Changing a nanobody against a bacterial DUF1285 protein

The starting design is a 120-residue nanobody that sits against a bacterial DUF1285 domain-containing protein, using all three CDR loops and part of its framework.

Target sequence: MTHSNDHNEILIDREGIWYFCGAEMKRIDIVQHFYKYLKRDLDGHYSIEIEDDRCSVRVEDTPYVIRSIVVGFSPNSGQPTIDLSLNDGSNERLSLDAPLRIGEDNVLYCMVKNGEYEARFSRPAYYQFCEHIDYDSRNGEYRLVLDHIPYPLVLTKGCKRQDSPDVR

Starting nanobody: QVKLQQSGGGLVQPGGSLRLSCAASESILSSYLMGWYRQAPGNQRELVATIFVNGLKLYADSVKGRFTISRDNAKNTVYLQMNNLEPGDTAVYYCNLLRVDGDGYNYDYWGQGTQVTVSS

This is the structural model for those sequences.
């Protein structure tokens, strides 16, 4: 095992860009394959684990990034939907009653991968989200507005969250 | 400029084996990624296998368990051992070497391509 500053270390920066040996991994197919093997241990440390091989991963903010969203309605229920496109090439639906977090510099966060990982909204995804958001100055609340109908949002303000509380 | 010279392809029956070689004209110790891609007619080039400088190996799902990538640093060569070949493995195979120099730029090198044909 080499130093944490070893240039063999994998880094995921705050924009979701992967670096290996200090260089950007421009092969998106390789990045998407690595996401299949991304793990987080009980201490919150990230790694790529393929069979018996393991490589540490440093994560600057969140391991996943939301590249874009599509806001619409469910054809079955008629309820609003927010569909997320992640930088690992996958898609997920965001529950409207799941909490969203606003961090520093108005960075928006949500939970992905069945609540196991936090994801950061990219700036474009944030602006897509904001196109549907209304701020009610009378009560200081944010609402999702679709077809002129407001829907409540669960929105919290806070520092970066860890889903595995420190029990050490 | 690094030159990559490939060898080892050919025609083989289903279930057979082939070993591809890719020899680099310079030391491969400074390369953080070496690997193999393949391209069948009418398809996009796809990842087959890659080996990182730290020894981590990544395989496409379609070849996992049948193909083994390895490297010989003394000979500046990467190998792909292909076992239990299937007609779907028919493609031109390209070796690839990706290295970073002191300025942080990626330098991407490709071999000339080696035809692998699996037919009964």
């Amino acid at each position: 095992m080499t130093h944490s500053n070893d240039h063999n270390e994998i880094l995921i920066d705050r924009e979701g860009i992967w670096y290996f040996c200090g260089a950007e991994m421009k092969r998106i197919d390789i990045v998407q394959h690595f996401y299949k093997y991304l793990k987080r241990d009980l201490d919150g440390h990230y790694s790529i684990e393929i069979e018996d091989d393991r490589c540490s991963v440093r994560v600057e903010d969140t391991p996943y990034v939301i590249r874009s969203i599509v806001v619409g309605f469910s054809p079955n229920s008629g309820q609003p939907t927010i569909d997320l496109s992640l930088n690992d090439g996958s898609n997920e639906r965001l529950s409207l009653d799941a909490p969203l977090r606003i961090g520093e510099d108005n960075v928006l966060y949500c939970m992905v991968k069945n609540g196991e990982y936090e994801a950061r909204f990219s700036r474009p995804a944030y602006y897509q989200f904001c196109e549907h958001i209304d701020y009610d100055s009378r009560n200081g609340e944010y609402r999702l507005v679709l077809d002129h109908i407001p829907y409540p949002l669960v929105l919290t303000k806070g520092c970066k969250r860890q889903d595995s509380p420190d029990v050490r | 400029q690094v030159k990559l010279q490939q060898s080892g392809g050919g025609l083989v029956q289903p279930g057979g084996s082939l070993r591809l070689s890719c020899a680099a004209s310079e030391s491969i110790l400074s390369s953080y990624l070496m690997g193999w891609y393949r391209q069948a007619p009418g398809n996009q080039r796809e990842l087959v296998a890659t080996i990182f400088v730290n020894g981590l190996k990544l395989y496409a799902d379609s070849v996992k368990g049948r193909f083994t990538i390895s490297r010989d640093n003394a000979k500046n060569t990467v190998y792909l051992q292909m076992n239990n070949l299937e007609p779907g493995d028919t493609a031109v195979y390209y070796c690839n070497l990706l290295r970073v120099d002191g300025d942080g730029y990626n330098y991407d090198y490709w071999g000339q391509g080696t035809q692998v044909t699996v037919s009964s």

Every structure and every shift in binding here is computed, not measured. Numbering runs sequentially along each chain, without an antibody scheme.

The binder's Tyr32 and Leu33 in CDR1, with Phe52, Leu56 and Leu58 in CDR2, cover a largely hydrophobic target surface made of Phe20, Met25, Ile30, Phe34, Tyr37 and Ile50. CDR3 lies along the target loop from Ala23 to Arg27. The framework meets a target helix, where binder Asp61 pairs with target Lys36.

The first mutant carries p.Leu33Arg and p.Gly104Leu. Binder Leu33 rests on target Ile30, while Gly104 in CDR3 grazes target Ala23. Taken together, the changes are predicted to disfavor binding strongly. No reliable pose emerges, though an arginine here might be repelled by the target's Arg27.

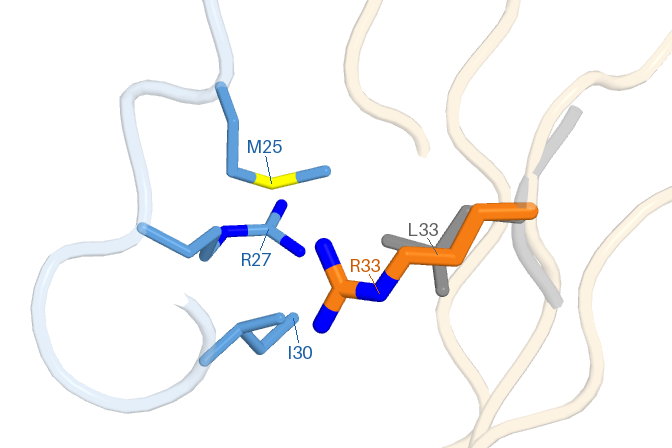
The p.Leu33Arg change overlaid on the earlier pose, with the old side chain gray, the new one orange, and target Met25, Arg27 and Ile30 blue. Only one of the repeated predictions is pictured each time, with dashes for its possible hydrogen bonds; some don't hold up in repeat predictions, and the text doesn't count them.

Next come p.Asn106Trp and p.Asp108Trp in CDR3. Asn106 hydrogen-bonds to the backbone of target Glu24, and Asp108 forms a salt bridge with target Arg27. The predicted effect is a decrease in binding. The tryptophans cannot be placed with confidence, but trading two small polar partners for bulky rings is a plausible cost.

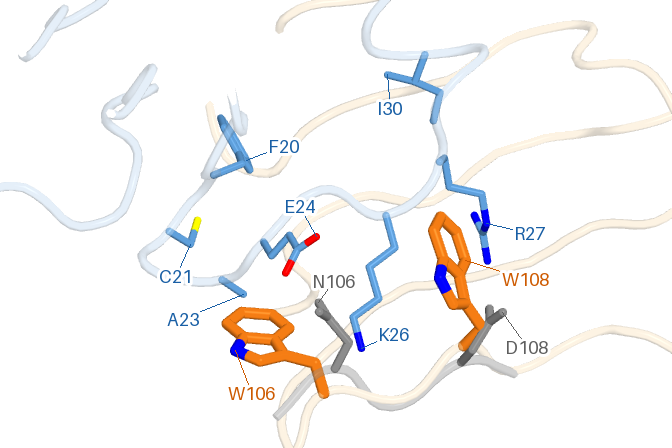
The p.Asn106Trp and p.Asp108Trp changes overlaid on the earlier pose, near target Glu24, Lys26 and Arg27.

Another CDR3 mutant combines p.Leu98Ile with p.Asp108Ser. Leu98 brushes target Arg27, the partner of binder Asp108. This binder is predicted to be looser than the best design so far, still the starting one. Its pose is uncertain, but serine is small, which points to lost charge more than crowding.

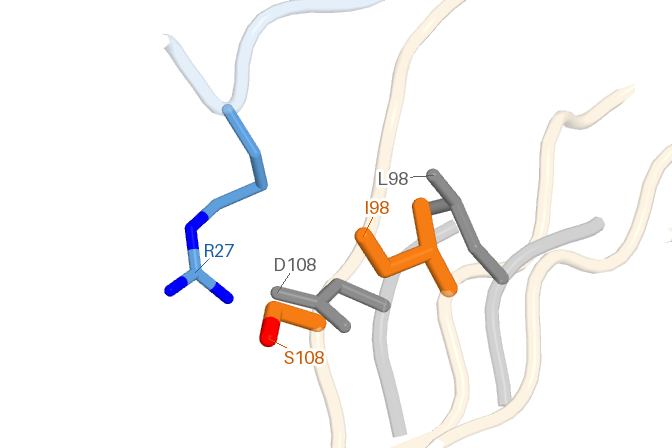
The p.Leu98Ile and p.Asp108Ser changes beside target Arg27.

Four changes arrive together: p.Tyr32Gln, p.Asn54Leu, p.Leu58Ile and p.Asp108Asn. Tyr32 lies against target Phe20 and Met25, and Asn54 skims target Asn8, Phe20 and Cys55. Leu58 meets target Tyr37 and Ile50, and Asp108 holds its salt bridge. By the calculation, the set appears to compromise binding severely. There is no dependable pose for assigning blame, although asparagine again removes the charge at 108.

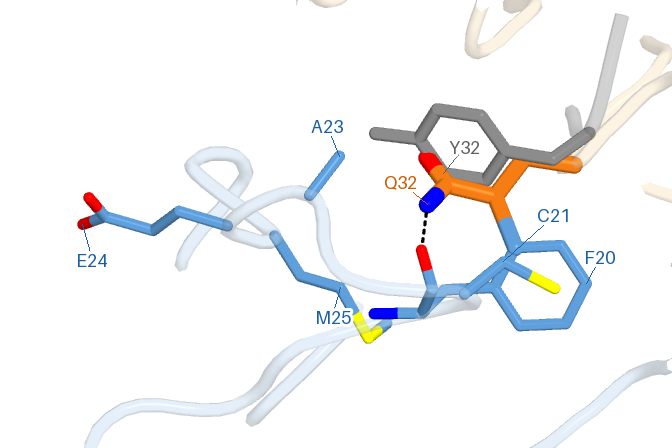
The p.Tyr32Gln change near target Phe20 and Met25.

The pair p.Tyr32Arg and p.Asp108Leu replaces the ring on target Phe20 and Met25 and the acid facing target Arg27. Jointly, they are expected to disfavor binding greatly. The geometry is unresolved, but adding a charge by a greasy patch and removing a paired one could both hurt.

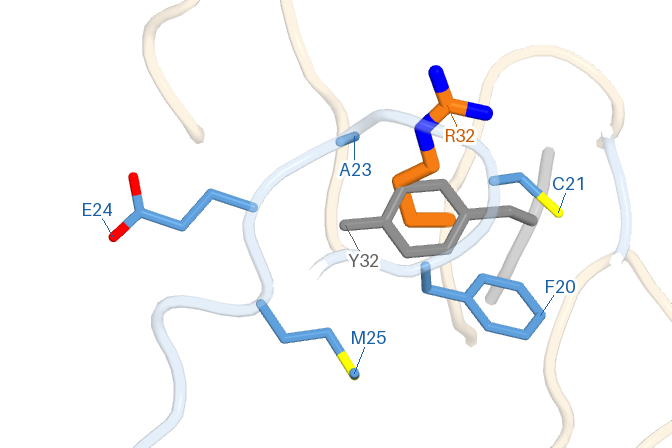
The p.Tyr32Arg change near target Phe20, Glu24 and Met25.

In CDR2, a mutant brings p.Phe52Leu and p.Leu58Tyr. Phe52 nestles among target Phe20, Ile30 and Phe34, while Leu58 touches target Tyr37 and Ile50. Predicted binding shows essentially no change. Leu52 loses target Ile30. Tyr58 gives up target Ile50 but hydrogen-bonds to target His33 and leans on that residue, Phe34 and Tyr37, while binder Tyr32 picks up target Ala23. Gains and losses may cancel, and the starting design stays.

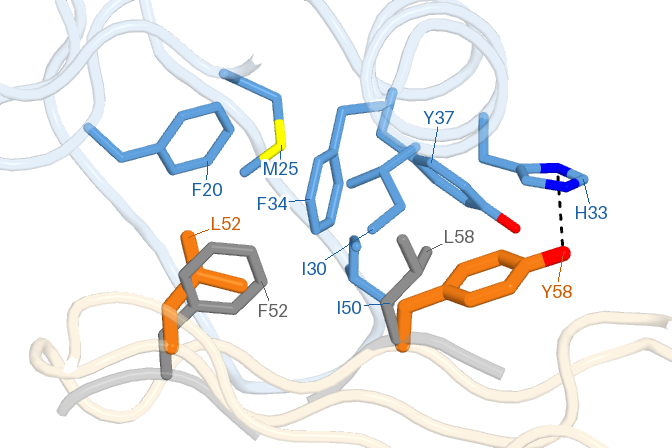
The p.Leu58Tyr and p.Phe52Leu changes among target Phe20, Ile30, His33, Phe34 and Tyr37.

With p.Phe52Ile and p.Asp108Gly, the same ring leaves its hydrophobic neighbors and target Arg27 loses its acidic partner. The binder is computed to be looser than the best design so far. No pose is trustworthy. Since leucine at 52 is tolerated in the previous pairing, the missing salt bridge is the likelier cause, though isoleucine's branching may matter.

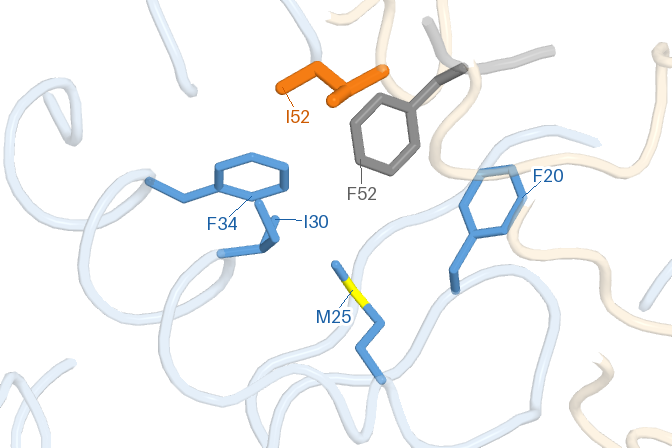
The p.Phe52Ile change among target Phe20, Met25, Ile30 and Phe34.

The next mutant has p.Tyr32Leu and p.Val53Arg. Tyr32 covers target Phe20 and Met25, while Val53 only just reaches target Phe20 and Cys21. In the model, the pair appears to boost binding, and both changes are kept. Leu32 retains both of tyrosine's partners, suggesting that a ring is unnecessary, and Arg53 grazes target Cys21. Binder Leu56 gains contact with target Asp53, and binder Asn106 with target Lys26, so the benefit may come from the interface resettling.

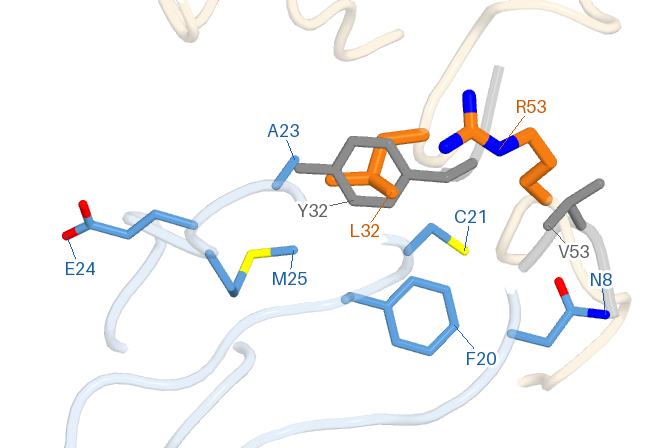
The p.Tyr32Leu and p.Val53Arg changes near target Phe20, Cys21 and Met25.

Onto that design go p.Ser31Ala and p.Asn106Gln. Ser31 has no lasting target contact, and Asn106 now rests on target Lys26. Taken as a pair, they are predicted to favor binding, and both carry forward. Ala31 stays out of contact, whereas Gln106 keeps target Lys26 and hydrogen-bonds to the backbone of target Glu24. Its extra methylene probably lets it do both at once. Binder Arg53 also settles against target Cys21.

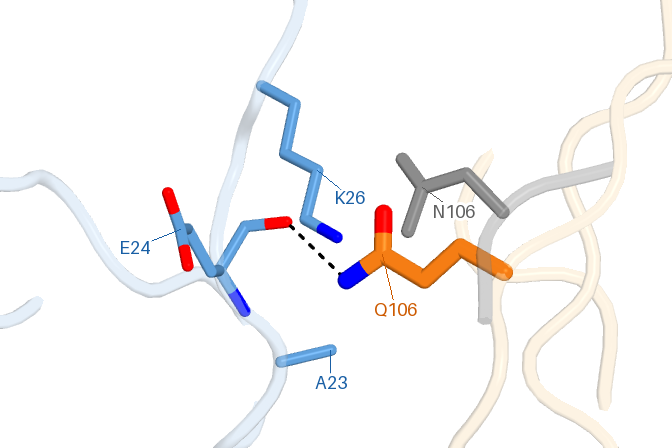
The p.Asn106Gln change beside target Ala23, Glu24 and Lys26.

A broader mutant combines p.Leu33Met, p.Asn54Val, p.Leu58Asp and p.Leu98Ile. Leu33 lightly touches target Met25, Arg27 and Ile30, and Asn54 meets target Asn8. Leu58 sits on target His33, Phe34 and Ile50, and Leu98 brushes target Arg27. The computed result is a large decrease in binding. Yet contacts accumulate: Met33 presses on target Ile30, Val54 adds target Ile10 and Cys55, Asp58 hydrogen-bonds to target His33, and binder Leu56 packs more widely. Against that, position 58 loses target Phe34, and two framework links vanish, binder Tyr37 to target Asp29 and binder Asp61 to target Lys36. These losses, plus a carboxylate on a hydrophobic surface, may outweigh the extra packing.

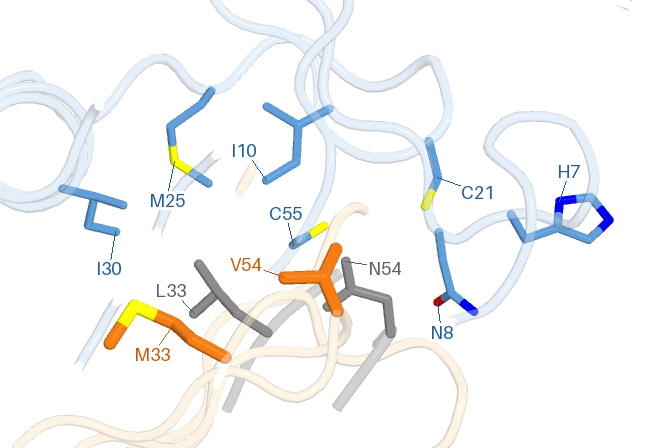
The p.Asn54Val and p.Leu33Met changes near target Asn8, Ile10, Ile30 and Cys55.

Another set is p.Leu32Met, p.Arg53Val, p.Leu58His and p.Asn96Trp. Leu32 contacts target Phe20, Arg53 target Cys21, and Leu58 target His33, Phe34 and Ile50, while Asn96 hydrogen-bonds to target Arg27. This binder is predicted to be far looser than the best design so far. It has no reliable pose. Tryptophan may crowd the target's Arg27, but any of the four could contribute.

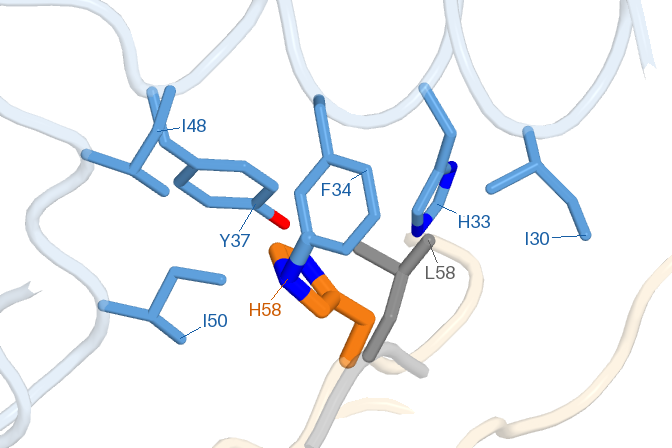
The p.Leu58His change among target His33, Phe34, Tyr37 and Ile50.

Now p.Leu33Arg is paired with p.Asp103Asn. Leu33 skims target Met25, Arg27 and Ile30, and Asp103 has no steady partner. According to the calculation, the pair appears to compromise binding badly. The new contacts are uncertain, though a more positive binder could be unwelcome near target Arg27.

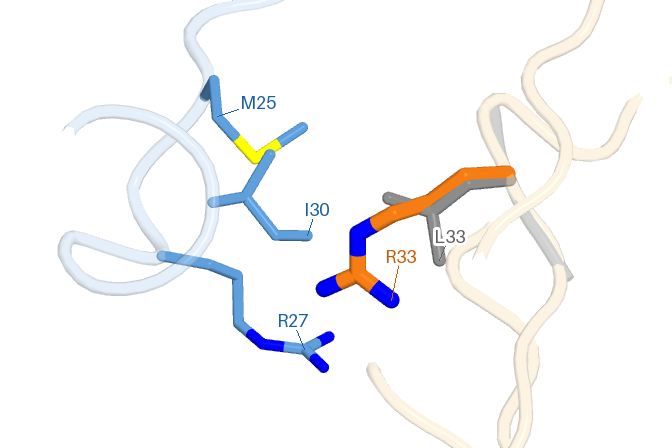
The p.Leu33Arg change overlaid on the earlier pose, by target Met25, Arg27 and Ile30.

The following mutant makes p.Leu32Asn, p.Gly102Ala, p.Asp103Asn and p.Gly104Leu. Leu32 lies on target Phe20, and the three CDR3 residues make no persistent target contact. As a group, the changes are predicted to favor binding, and all four are kept. Asn32 still meets target Phe20, and Leu104 grazes target Gly22. Elsewhere, binder Phe52 gains target Met25, Arg53 gains target Phe20, and Asn54 hydrogen-bonds to target Glu9. The changed residues' own contacts explain little. Replacing two glycines may steady CDR3, or CDR2 may seat better.

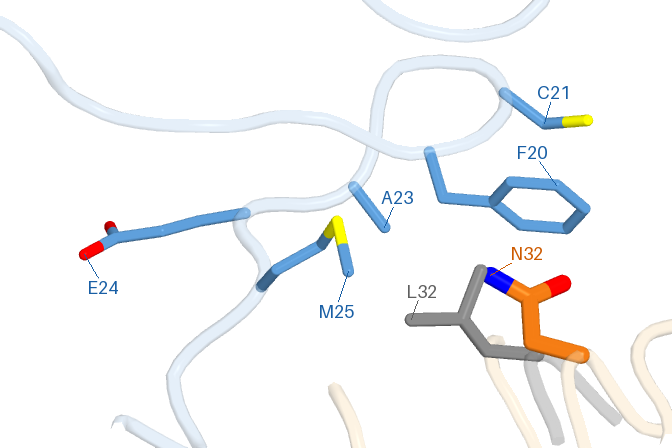
The p.Leu32Asn change near target Phe20, Cys21 and Met25.

In CDR1, p.Leu29Ala accompanies p.Leu33Arg. Leu29 has no stable target contact, and Leu33 just reaches target Arg27 and Ile30. The predicted effect is a steep drop in binding. Without a dependable pose, charge repulsion and a loss of support for the loop both remain possible.

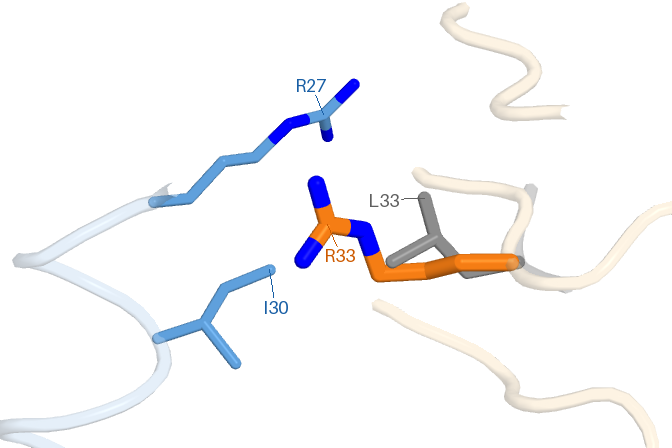
The p.Leu33Arg change overlaid on the earlier pose, by target Arg27 and Ile30.

A CDR2 mutant introduces p.Phe52Tyr and p.Asn54Asp. Phe52 is surrounded by target Phe20, Met25, Ile30 and Phe34, while Asn54 bonds to target Glu9 and touches target Phe20. The binder is expected to be much looser than the best design so far. Its pose is unresolved, but a hydroxyl may be costly in that oily cluster, and aspartate could repel target Glu9.

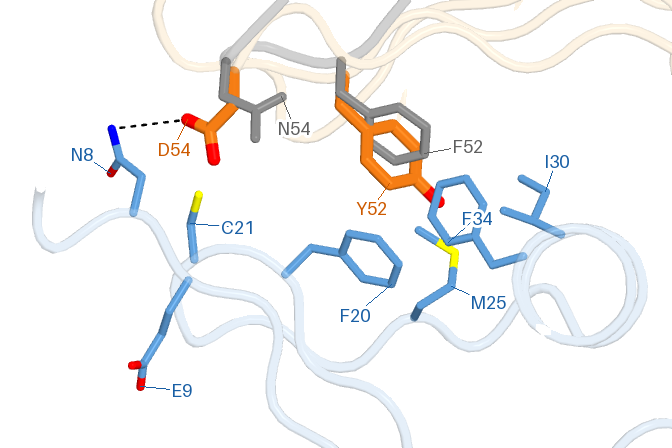
The p.Phe52Tyr and p.Asn54Asp changes among target Glu9, Phe20, Met25, Ile30 and Phe34.

The changes p.Leu104Gly and p.Gln106Asn restore two starting residues. Leu104 brushes target Gly22, and Gln106 engages the target's Glu24 backbone and Lys26. In the model, the reversal appears to compromise binding. Gly104 makes no steady contact, Asn106 only grazes glutamine's two partners, and binder Phe52 loses target Ile30. This supports the value of reach at 106 without isolating it.

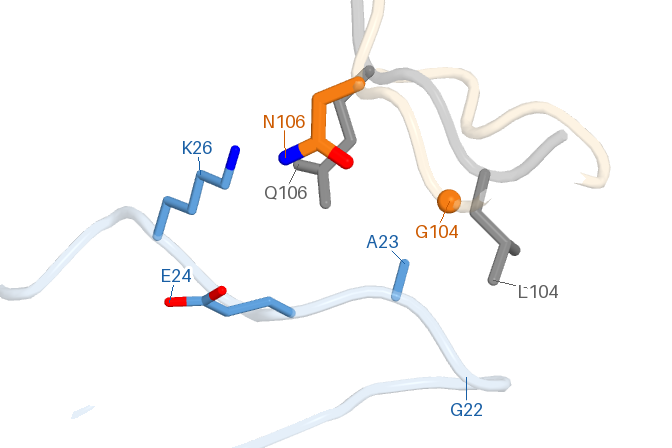
The p.Gln106Asn and p.Leu104Gly changes along target Gly22, Ala23, Glu24 and Lys26.

A further mutant joins p.Leu33Arg to p.Arg99Leu. Leu33 lightly contacts target Arg27 and Ile30, and Arg99 has no regular target partner. Together they are predicted to be about neutral for binding, and neither is kept. Arg33 rests on target Ile30, close to the like charge of target Arg27. Binder Phe52 loses target Met25 and Ile30, and binder Asn96 loses its bond to target Arg27. These contacts do not explain the tie. Perhaps removing Arg99 offsets the added charge, a compensation the other Arg33 mutants lack.

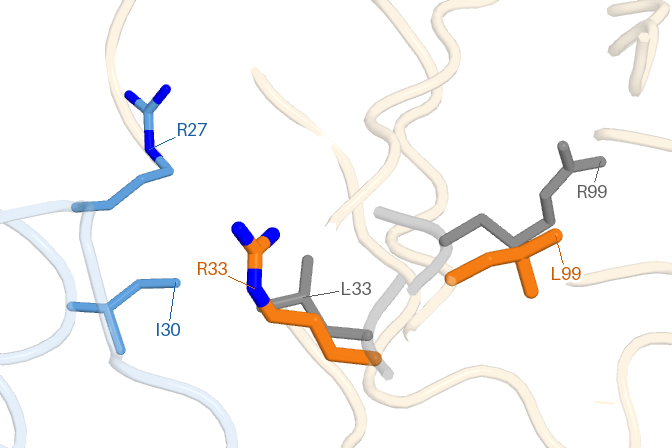
The p.Leu33Arg and p.Arg99Leu changes with target Arg27 and Ile30.

The best design overall carries p.Ser31Ala, p.Tyr32Asn, p.Val53Arg, p.Gly102Ala, p.Asp103Asn, p.Gly104Leu and p.Asn106Gln. It is predicted to bind far better than the start, with moderate confidence in its modelled interface.

Final nanobody: QVKLQQSGGGLVQPGGSLRLSCAASESILSANLMGWYRQAPGNQRELVATIFRNGLKLYADSVKGRFTISRDNAKNTVYLQMNNLEPGDTAVYYCNLLRVDANLYQYDYWGQGTQVTVSS

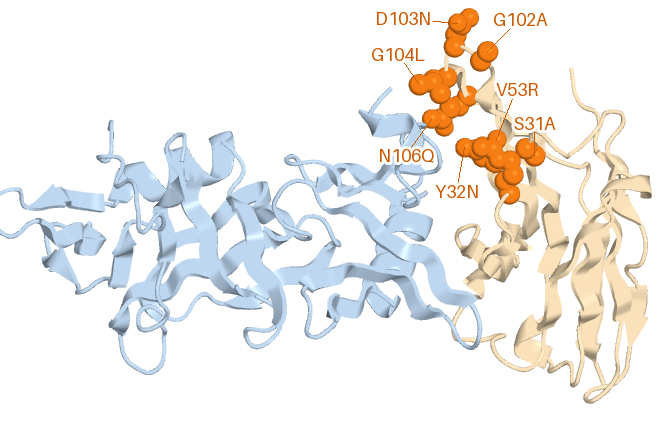
The final complex, with the target pale blue, the binder pale orange, and side chains that differ from the start as orange spheres.

Every mutant holds several changes, so lessons about single positions are inferences. The predictions favor a hydrophobic center, with binder Phe52 among target Phe20, Met25, Ile30 and Phe34, and binder Leu56 and Leu58 also on target Phe34. Leucine at 52 with tyrosine at 58 is tolerated. At the rim, leucine or asparagine at 32 suffices against target Phe20, Arg53 lies on target Phe20 and Cys21, and a neutral Asn54 bonds to target Glu9.

Around that center, the predictions favor matched polar partners: binder Asp108 and Asn96 for target Arg27, and the longer amide of Gln106 for the target's Glu24 backbone and Lys26. In the framework, binder Tyr37 serves target Asp29, and binder Asp61 serves target Lys36. They argue against losing the acid at 108, since every mutant without it fares worse. They also discourage an uncompensated arginine at 33 and, more tentatively, acids at 54 or 58, tyrosine at 52, and tryptophan at the polar CDR3 positions.